# A nanobody on the helical face of FlgN

Helices that mix hydrophobic side chains with charged ones pose a chemical problem: a binder must cover the greasy patches without burying a charge that has no partner. The target here is the flagellar biosynthesis protein FlgN from Desulfobulbus, and the binder is a nanobody.

Target sequence: MDNALIEQSLTQYRRIAEMYGQIEQALQNRQMDTLASLCADMNILQEEIKGNDAAMLDLLRQSPALKKDERMRELVALMDKIRGQNNRLTVQLKNIMAVQRSELQKLQQGSTVLQGYRPASDHTGKRISVSN

Starting nanobody: EVQLVESGGGLVQPGGSLRLSCTTSTSDFDILYAGWYRQAPGKQRELVASINIIDDEKYADSMKGRFTISRDNARNTVFLEMNNLTTEDTAVYYCNAALFGLFNIGEQYWGQGTQVTVSS

This is the structural model for those sequences.
Amino acid sequence: MDNALIEQSLTQYRRIAEMYGQIEQALQNRQMDTLASLCADMNILQEEIKGNDAAMLDLLRQSPALKKDERMRELVALMDKIRGQNNRLTVQLKNIMAVQRSELQKLQQGSTVLQGYRPASDHTGKRISVSN
Amino acid sequence: EVQLVESGGGLVQPGGSLRLSCTTSTSDFDILYAGWYRQAPGKQRELVASINIIDDEKYADSMKGRFTISRDNARNTVFLEMNNLTTEDTAVYYCNAALFGLFNIGEQYWGQGTQVTVSS
Repeated sequence: MDNALIEQSLTQYRRIAEMYGQIEQALQNRQMDTLASLCADMNILQEEIKGNDAAMLDLLRQSPALKKDERMRELVALMDKIRGQNNRLTVQLKNIMAVQRSELQKLQQGSTVLQGYRPASDHTGKRISVSN
Repeated sequence: EVQLVESGGGLVQPGGSLRLSCTTSTSDFDILYAGWYRQAPGKQRELVASINIIDDEKYADSMKGRFTISRDNARNTVFLEMNNLTTEDTAVYYCNAALFGLFNIGEQYWGQGTQVTVSS
């Protein structure tokens, strides 16, 4: 049975939520070295999660009864929490970029988490700031 | 890059029906959360319906069972079926999705919106 995949996803998402909290705290305390280290660790964890999320979606398509598993309710709650944390971090970064854009642009280039807050004039045409 | 493309809006008479569609711009799209929001002139944007990875559906009370959210994973599309429409349903409807696996966990995307006008 695919209980191991569900438990692994829960572990990964709990870790993501914890790291978002640590990133927010480091940003608020102006601890830029700590922030850079946390963002690098977050990039590694997010790469590990990509495969599990695809497998989880496939598992739910193949075994719809698993959607009623209580662990799936916990996973969705973690996803909702992380969405909220991401929204708050976006606001914090926009405020700080008005003051310290040089340091933040440097960190954004090195972090997947922070790259989502790039200014609208980016070469790729990504437009993230509008939806927050 | 991920973009959400809405379609299906337009002018409809009271009592009529419309089906809104929201499709990703890329085949690497994994939807963990999708929602439809609307904003009427002079009002705040409000949730209409949402669906998550375990197919839990949520509807605003004012929809009174007239609207149905669904998704077609094979087409990377989320739908909003709107029935028995009234002039109070006139608004711009926005698709919202939280995407996963490719870029950023927890990142959300919004469509440009599609106008729905219910008028005689």

All structures and binding outcomes here are computational estimates, untested by experiment. Numbering is sequential along each chain, not by an antibody scheme. Each step mutates the reference, the best nanobody so far, and is compared with it.

## The CDR3 anchor and the neighboring loops

Q: Binder I105, in CDR3, packs against target I16, Q46 and I49, with a backbone hydrogen bond to Y20. What does I to V at position 105 do?

A: It is computed to be strongly favorable and becomes the reference. The pose shifts, and valine meets target Y13, I16 and I82, with a backbone hydrogen bond to Q46. The shorter branched side chain may let the loop settle more comfortably.

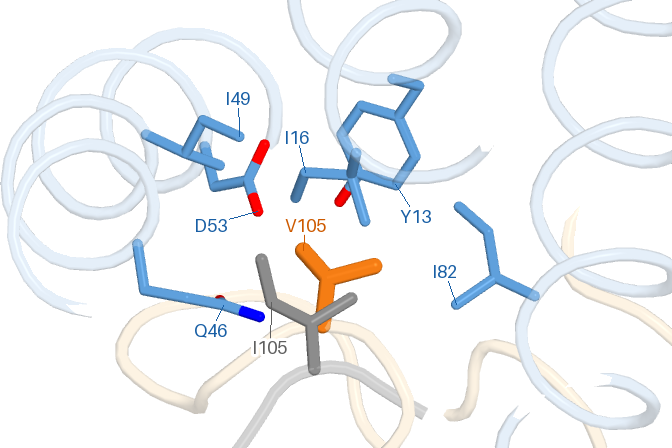
I to V at position 105 near target Y13, I16, Q46 and I82, with the old side chain gray, the new one orange and target residues blue. Dashes in these pictures mark polar contacts in a single prediction; the description keeps to bonds found in a majority of the models.

Q: Binder F29 (CDR1) grazes target L57 and R61, while I53 (CDR2) grazes L60, K67, M72 and V76. What about F to Y at position 29 with I to L at position 53?

A: The pair outperforms the reference in silico and is carried forward. Y29 makes a backbone hydrogen bond with target R61, and L53 packs against V76. Either firmer contact could contribute.

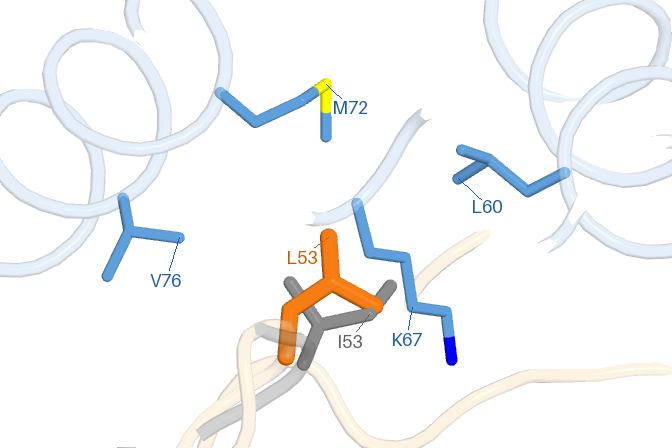
I to L at position 53, with target L60, K67, M72 and V76.

## The middle of the site

Q: In the binder's CDR3, F100 rests on target D53, M56 and L57, and G101 brushes D53 and L57. How do F to L at position 100 and G to D at position 101 fare?

A: Together they are predicted to be harmful. In a shifted pose, L100 touches target D53, A54 and L57 but not M56, and D101 lies against K50. Losing the ring or adding an acid near target D53 could be responsible.

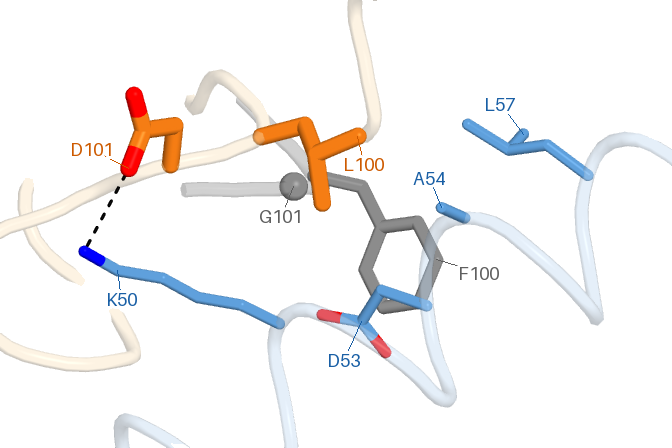
F to L at position 100 and G to D at position 101, with target K50, D53, A54 and L57, the old binder overlaid on the new pose.

Q: Binder A98, at the base of CDR3, only skims target R83. What follows from A to L at position 98?

A: This mutation is predicted to be severely damaging, and no reliable binding arrangement emerges. Leucine may be too bulky for the loop's base, though there are no trustworthy contacts to confirm that.

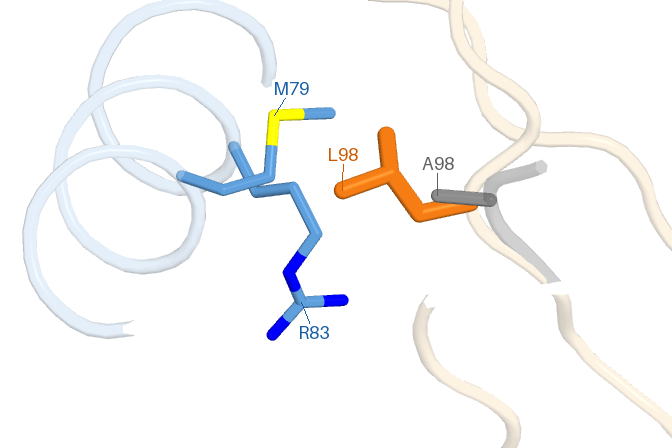
A to L at position 98, placed on the earlier pose beside target M79 and R83.

## The loops around the target's charges

Q: In the binder's CDR1, S27 has no lasting target contact and D30 forms a salt bridge with target K67. What happens with S to P at position 27 and D to Y at position 30?

A: The variant underperforms badly in silico. Y30 lies on target L57 and R61, P27 makes no stable contact, and binder D55 pairs with K67 in the shifted pose. Removing the acid or stiffening the loop with proline may be the cost.

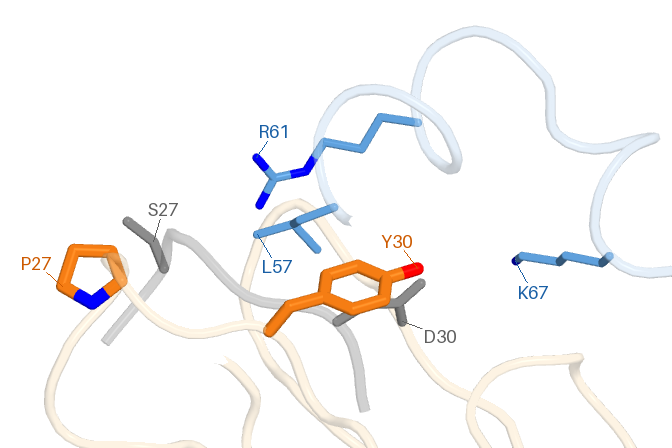
S to P at position 27 and D to Y at position 30, with target L57, R61 and K67.

Q: Binder N104, in CDR3, touches target Q46 and hydrogen-bonds to K50, while A98 skims R83. What about N to Y at position 104 with A to L at position 98?

A: The combination is computed to be highly unfavorable and yields no credible pose. L98 does this alone, so tyrosine's part is unknown.

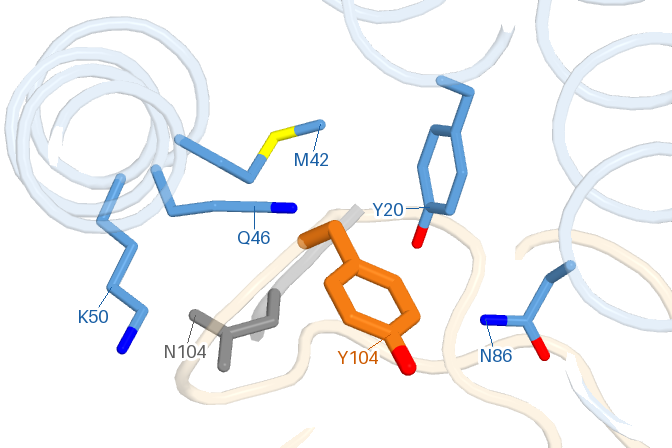
N to Y at position 104, placed on the earlier pose near target Y20, Q46 and K50.

Q: Binder Y29 has its backbone hydrogen bond with target R61, and G106 in CDR3 grazes Y20, I82 and N86. How do Y to K at position 29 and G to E at position 106 compare?

A: They are predicted to be very harmful. The pose moves, leaving K29 just brushing target R61 and E106 just brushing Q46. Lysine may be repelled by the arginine, and glutamate may crowd the loop.

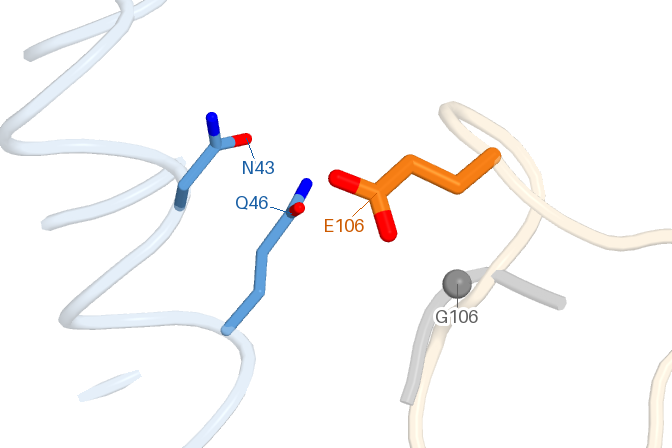
G to E at position 106, with target N43 and Q46, the old binder overlaid on the new pose.

Q: Binder Y33 (CDR1) leans on target R83, and L102 (CDR3) on K50. What comes of Y to A at position 33 and L to I at position 102?

A: The pair is predicted to be tolerated, with no clear gain, so the reference stays. In a different pose, A33 and I102 only lightly touch target R83 and Q46, respectively. The contacts do not explain the even result.

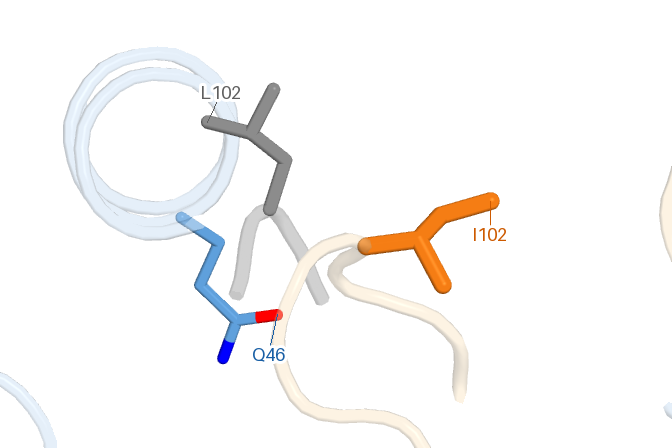
L to I at position 102, with target Q46, the old binder overlaid on the new pose.

Q: Binder D56, in CDR2, forms a salt bridge with target R73, and G101 brushes D53 and L57. What do D to T at position 56 and G to Y at position 101 bring?

A: In silico, the variant underperforms by a wide margin. T56 has no lasting contact, while Y101 packs against target A54 and L57 in a shifted pose. The lost charge pair or the lost glycine flexibility may outweigh that packing.

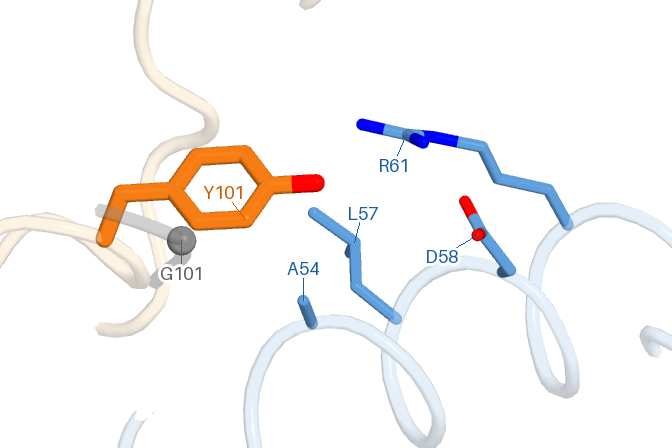
G to Y at position 101, with target A54, L57, D58 and R61, the old binder overlaid on the new pose.

Q: Binder D28 (CDR1) skims target L57 and R61, and G106 grazes Y20, I82 and N86. What about D to I at position 28 and G to S at position 106?

A: The result is computed to be unfavorable. The pose shifts, I28 finds no stable partner, and S106 just reaches target R83 and N86. Both replacements of G106 accompany losses, suggesting the loop prefers glycine, but neither is tested alone.

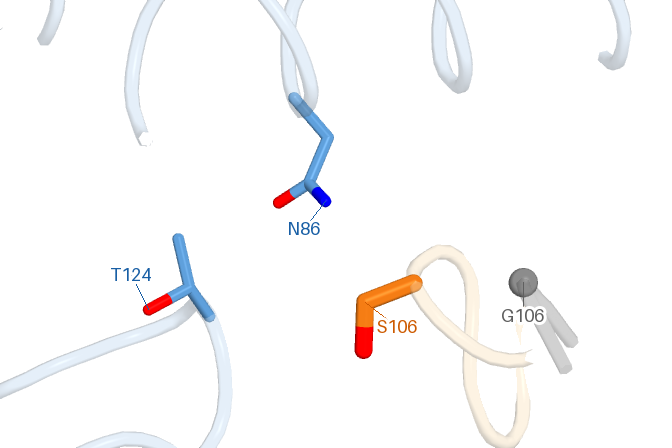
G to S at position 106, with target N86 and T124, the old binder overlaid on the new pose.

## The CDR2 patch and the CDR3 tip

Q: Binder L53 packs against target V76. What does reverting L to I at position 53 do?

A: The reversion is predicted to be harmful. Isoleucine only grazes target L60, K67, M72 and V76. This isolates a benefit of leucine in this reference, perhaps because branching farther from the backbone suits the patch.

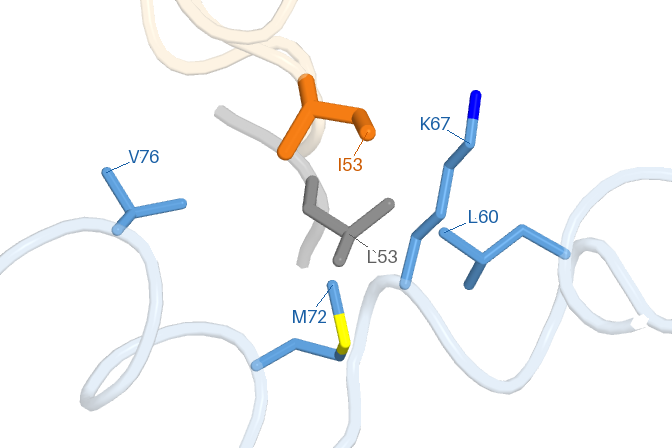
L to I at position 53, with target L60, K67, M72 and V76.

Q: Binder L102 rests on target K50, and E107, also in CDR3, has no lasting contact. How do L to I at position 102 and E to V at position 107 fare?

A: They are predicted to be advantageous and give the new reference. The pose shifts, and I102 packs against target Y13, I16, Q46 and I49, with backbone hydrogen bonds to Y13 and D53. V107 skims R83, and binder D30 switches from target K67 to R61. The packing probably helps, but I102 does not sit this way when paired with A33, so it cannot take sole credit.

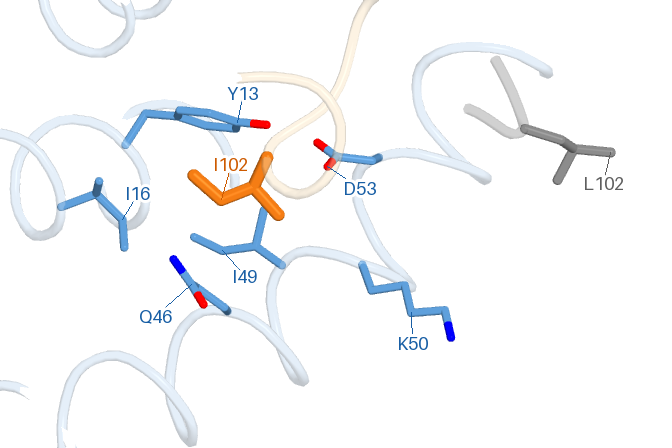
L to I at position 102, with target Y13, I16, Q46, I49 and D53, the old binder overlaid on the new pose.

Q: Binder L53 now packs against both target L60 and V76. What does L to I at position 53 do in this setting?

A: It is predicted to be harmless but no improvement, so leucine stays. Isoleucine keeps target L60 and loses V76. The preference for leucine apparently depends on the pose.

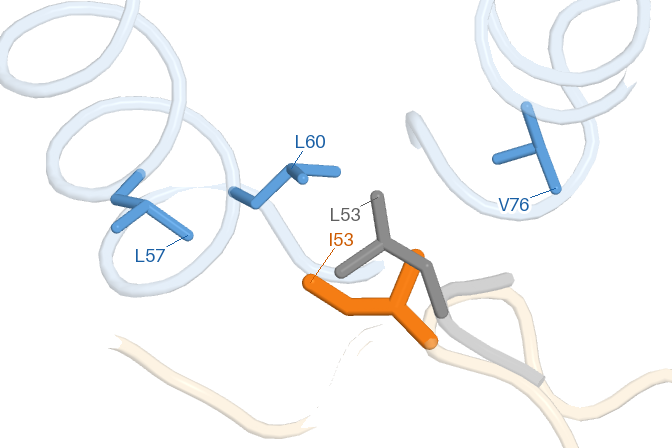
L to I at position 53, with target L57, L60 and V76, the old binder overlaid on the new pose.

## The flanks near the target's arginines

Q: Binder D56 pairs with target R73, and N104 now skims R83. What about D to E at position 56 and N to Y at position 104?

A: This is computed to be strongly unfavorable. E56 keeps the salt bridge and Y104 meets target Q46, but the pose shifts and binder L32 and L53 both lose target V76. Either larger side chain might displace the loops.

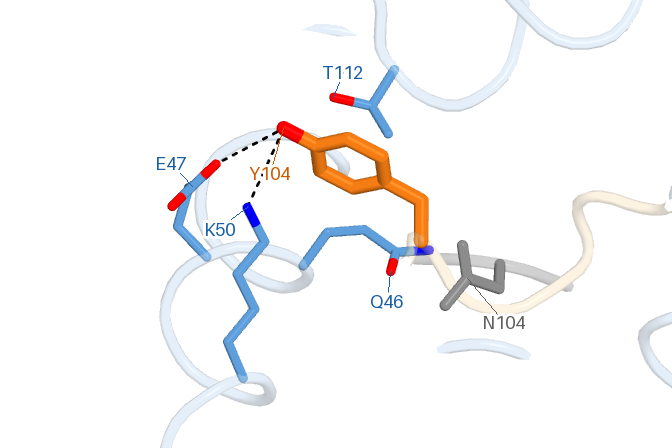
N to Y at position 104, with target Q46, E47 and K50, the old binder overlaid on the new pose.

Q: Binder A98 and N104 both lightly touch target R83. How do A to L at position 98 and N to Y at position 104 behave in this reference?

A: The pair is predicted to be severely damaging, with no dependable pose. The rearranged interface seems no more able to accept these bulkier residues.

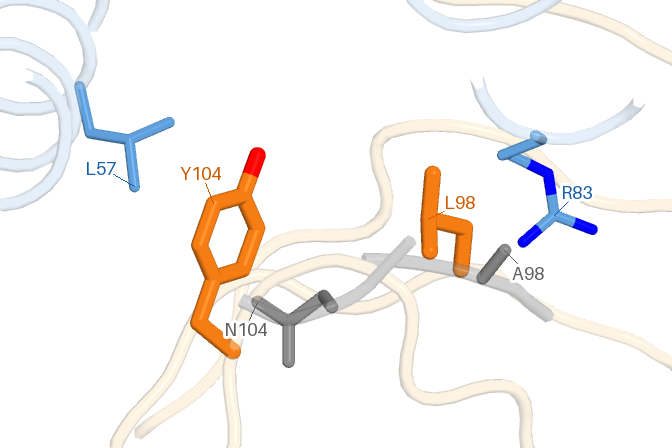
A to L at position 98 and N to Y at position 104, placed on the earlier pose with target L57 and R83.

Q: Binder I54, in CDR2, packs against target K67, M72, R73 and V76, while A98 skims R83. What follows from I to V at position 54 with A to L at position 98?

A: The variant greatly underperforms in silico, and its placement is unresolved. Every variant carrying L98 does likewise, so valine cannot be judged.

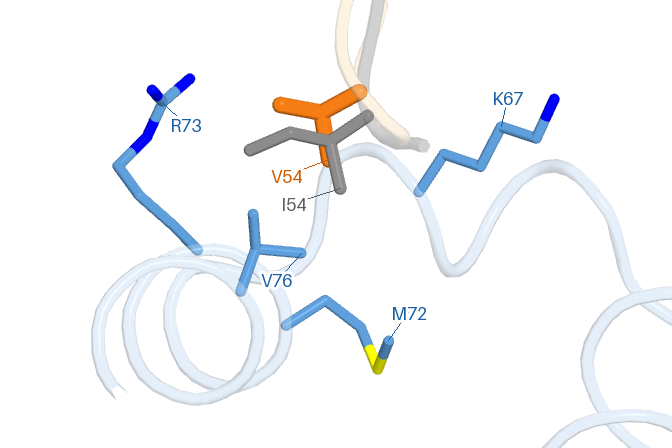
I to V at position 54, placed on the earlier pose with target K67, M72, R73 and V76.

## What this surface wants

The best design carries Y29, L53, I102, V105 and V107. It far outperforms the start in silico, and its interface is predicted with confidence.

Final nanobody: EVQLVESGGGLVQPGGSLRLSCTTSTSDYDILYAGWYRQAPGKQRELVASINLIDDEKYADSMKGRFTISRDNARNTVFLEMNNLTTEDTAVYYCNAALFGIFNVGVQYWGQGTQVTVSS

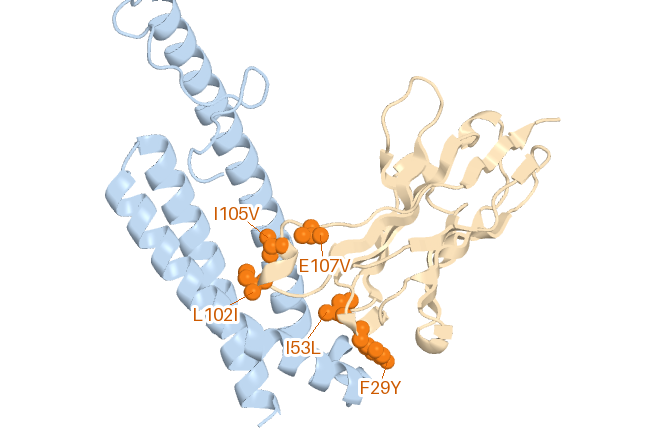
The final complex, target pale blue and binder pale orange, with side chains that differ from the start as orange spheres.

The predictions favor branched hydrophobic residues in the binder's CDR3: I102 against target Y13, I16, Q46 and I49, and V105 against I82, R83 and N86. Binder F100 spreads its ring over target M56, L57, L75 and M79, while F103 covers Q46, E47 and K50. Aliphatic binder residues L32, L53 and I54 surround target V76, and binder Y29 lies on L60, R61 and K67. The favored design also keeps acids at binder positions 30 and 56, opposite target R61 and R73.

The clearest thing to avoid, by these predictions, is leucine at binder position 98, where small alanine is preferred. Replacing binder G101 or G106, removing those two acids, or placing lysine at 29 or tyrosine at 104 also looks risky, although that evidence comes only from paired mutations.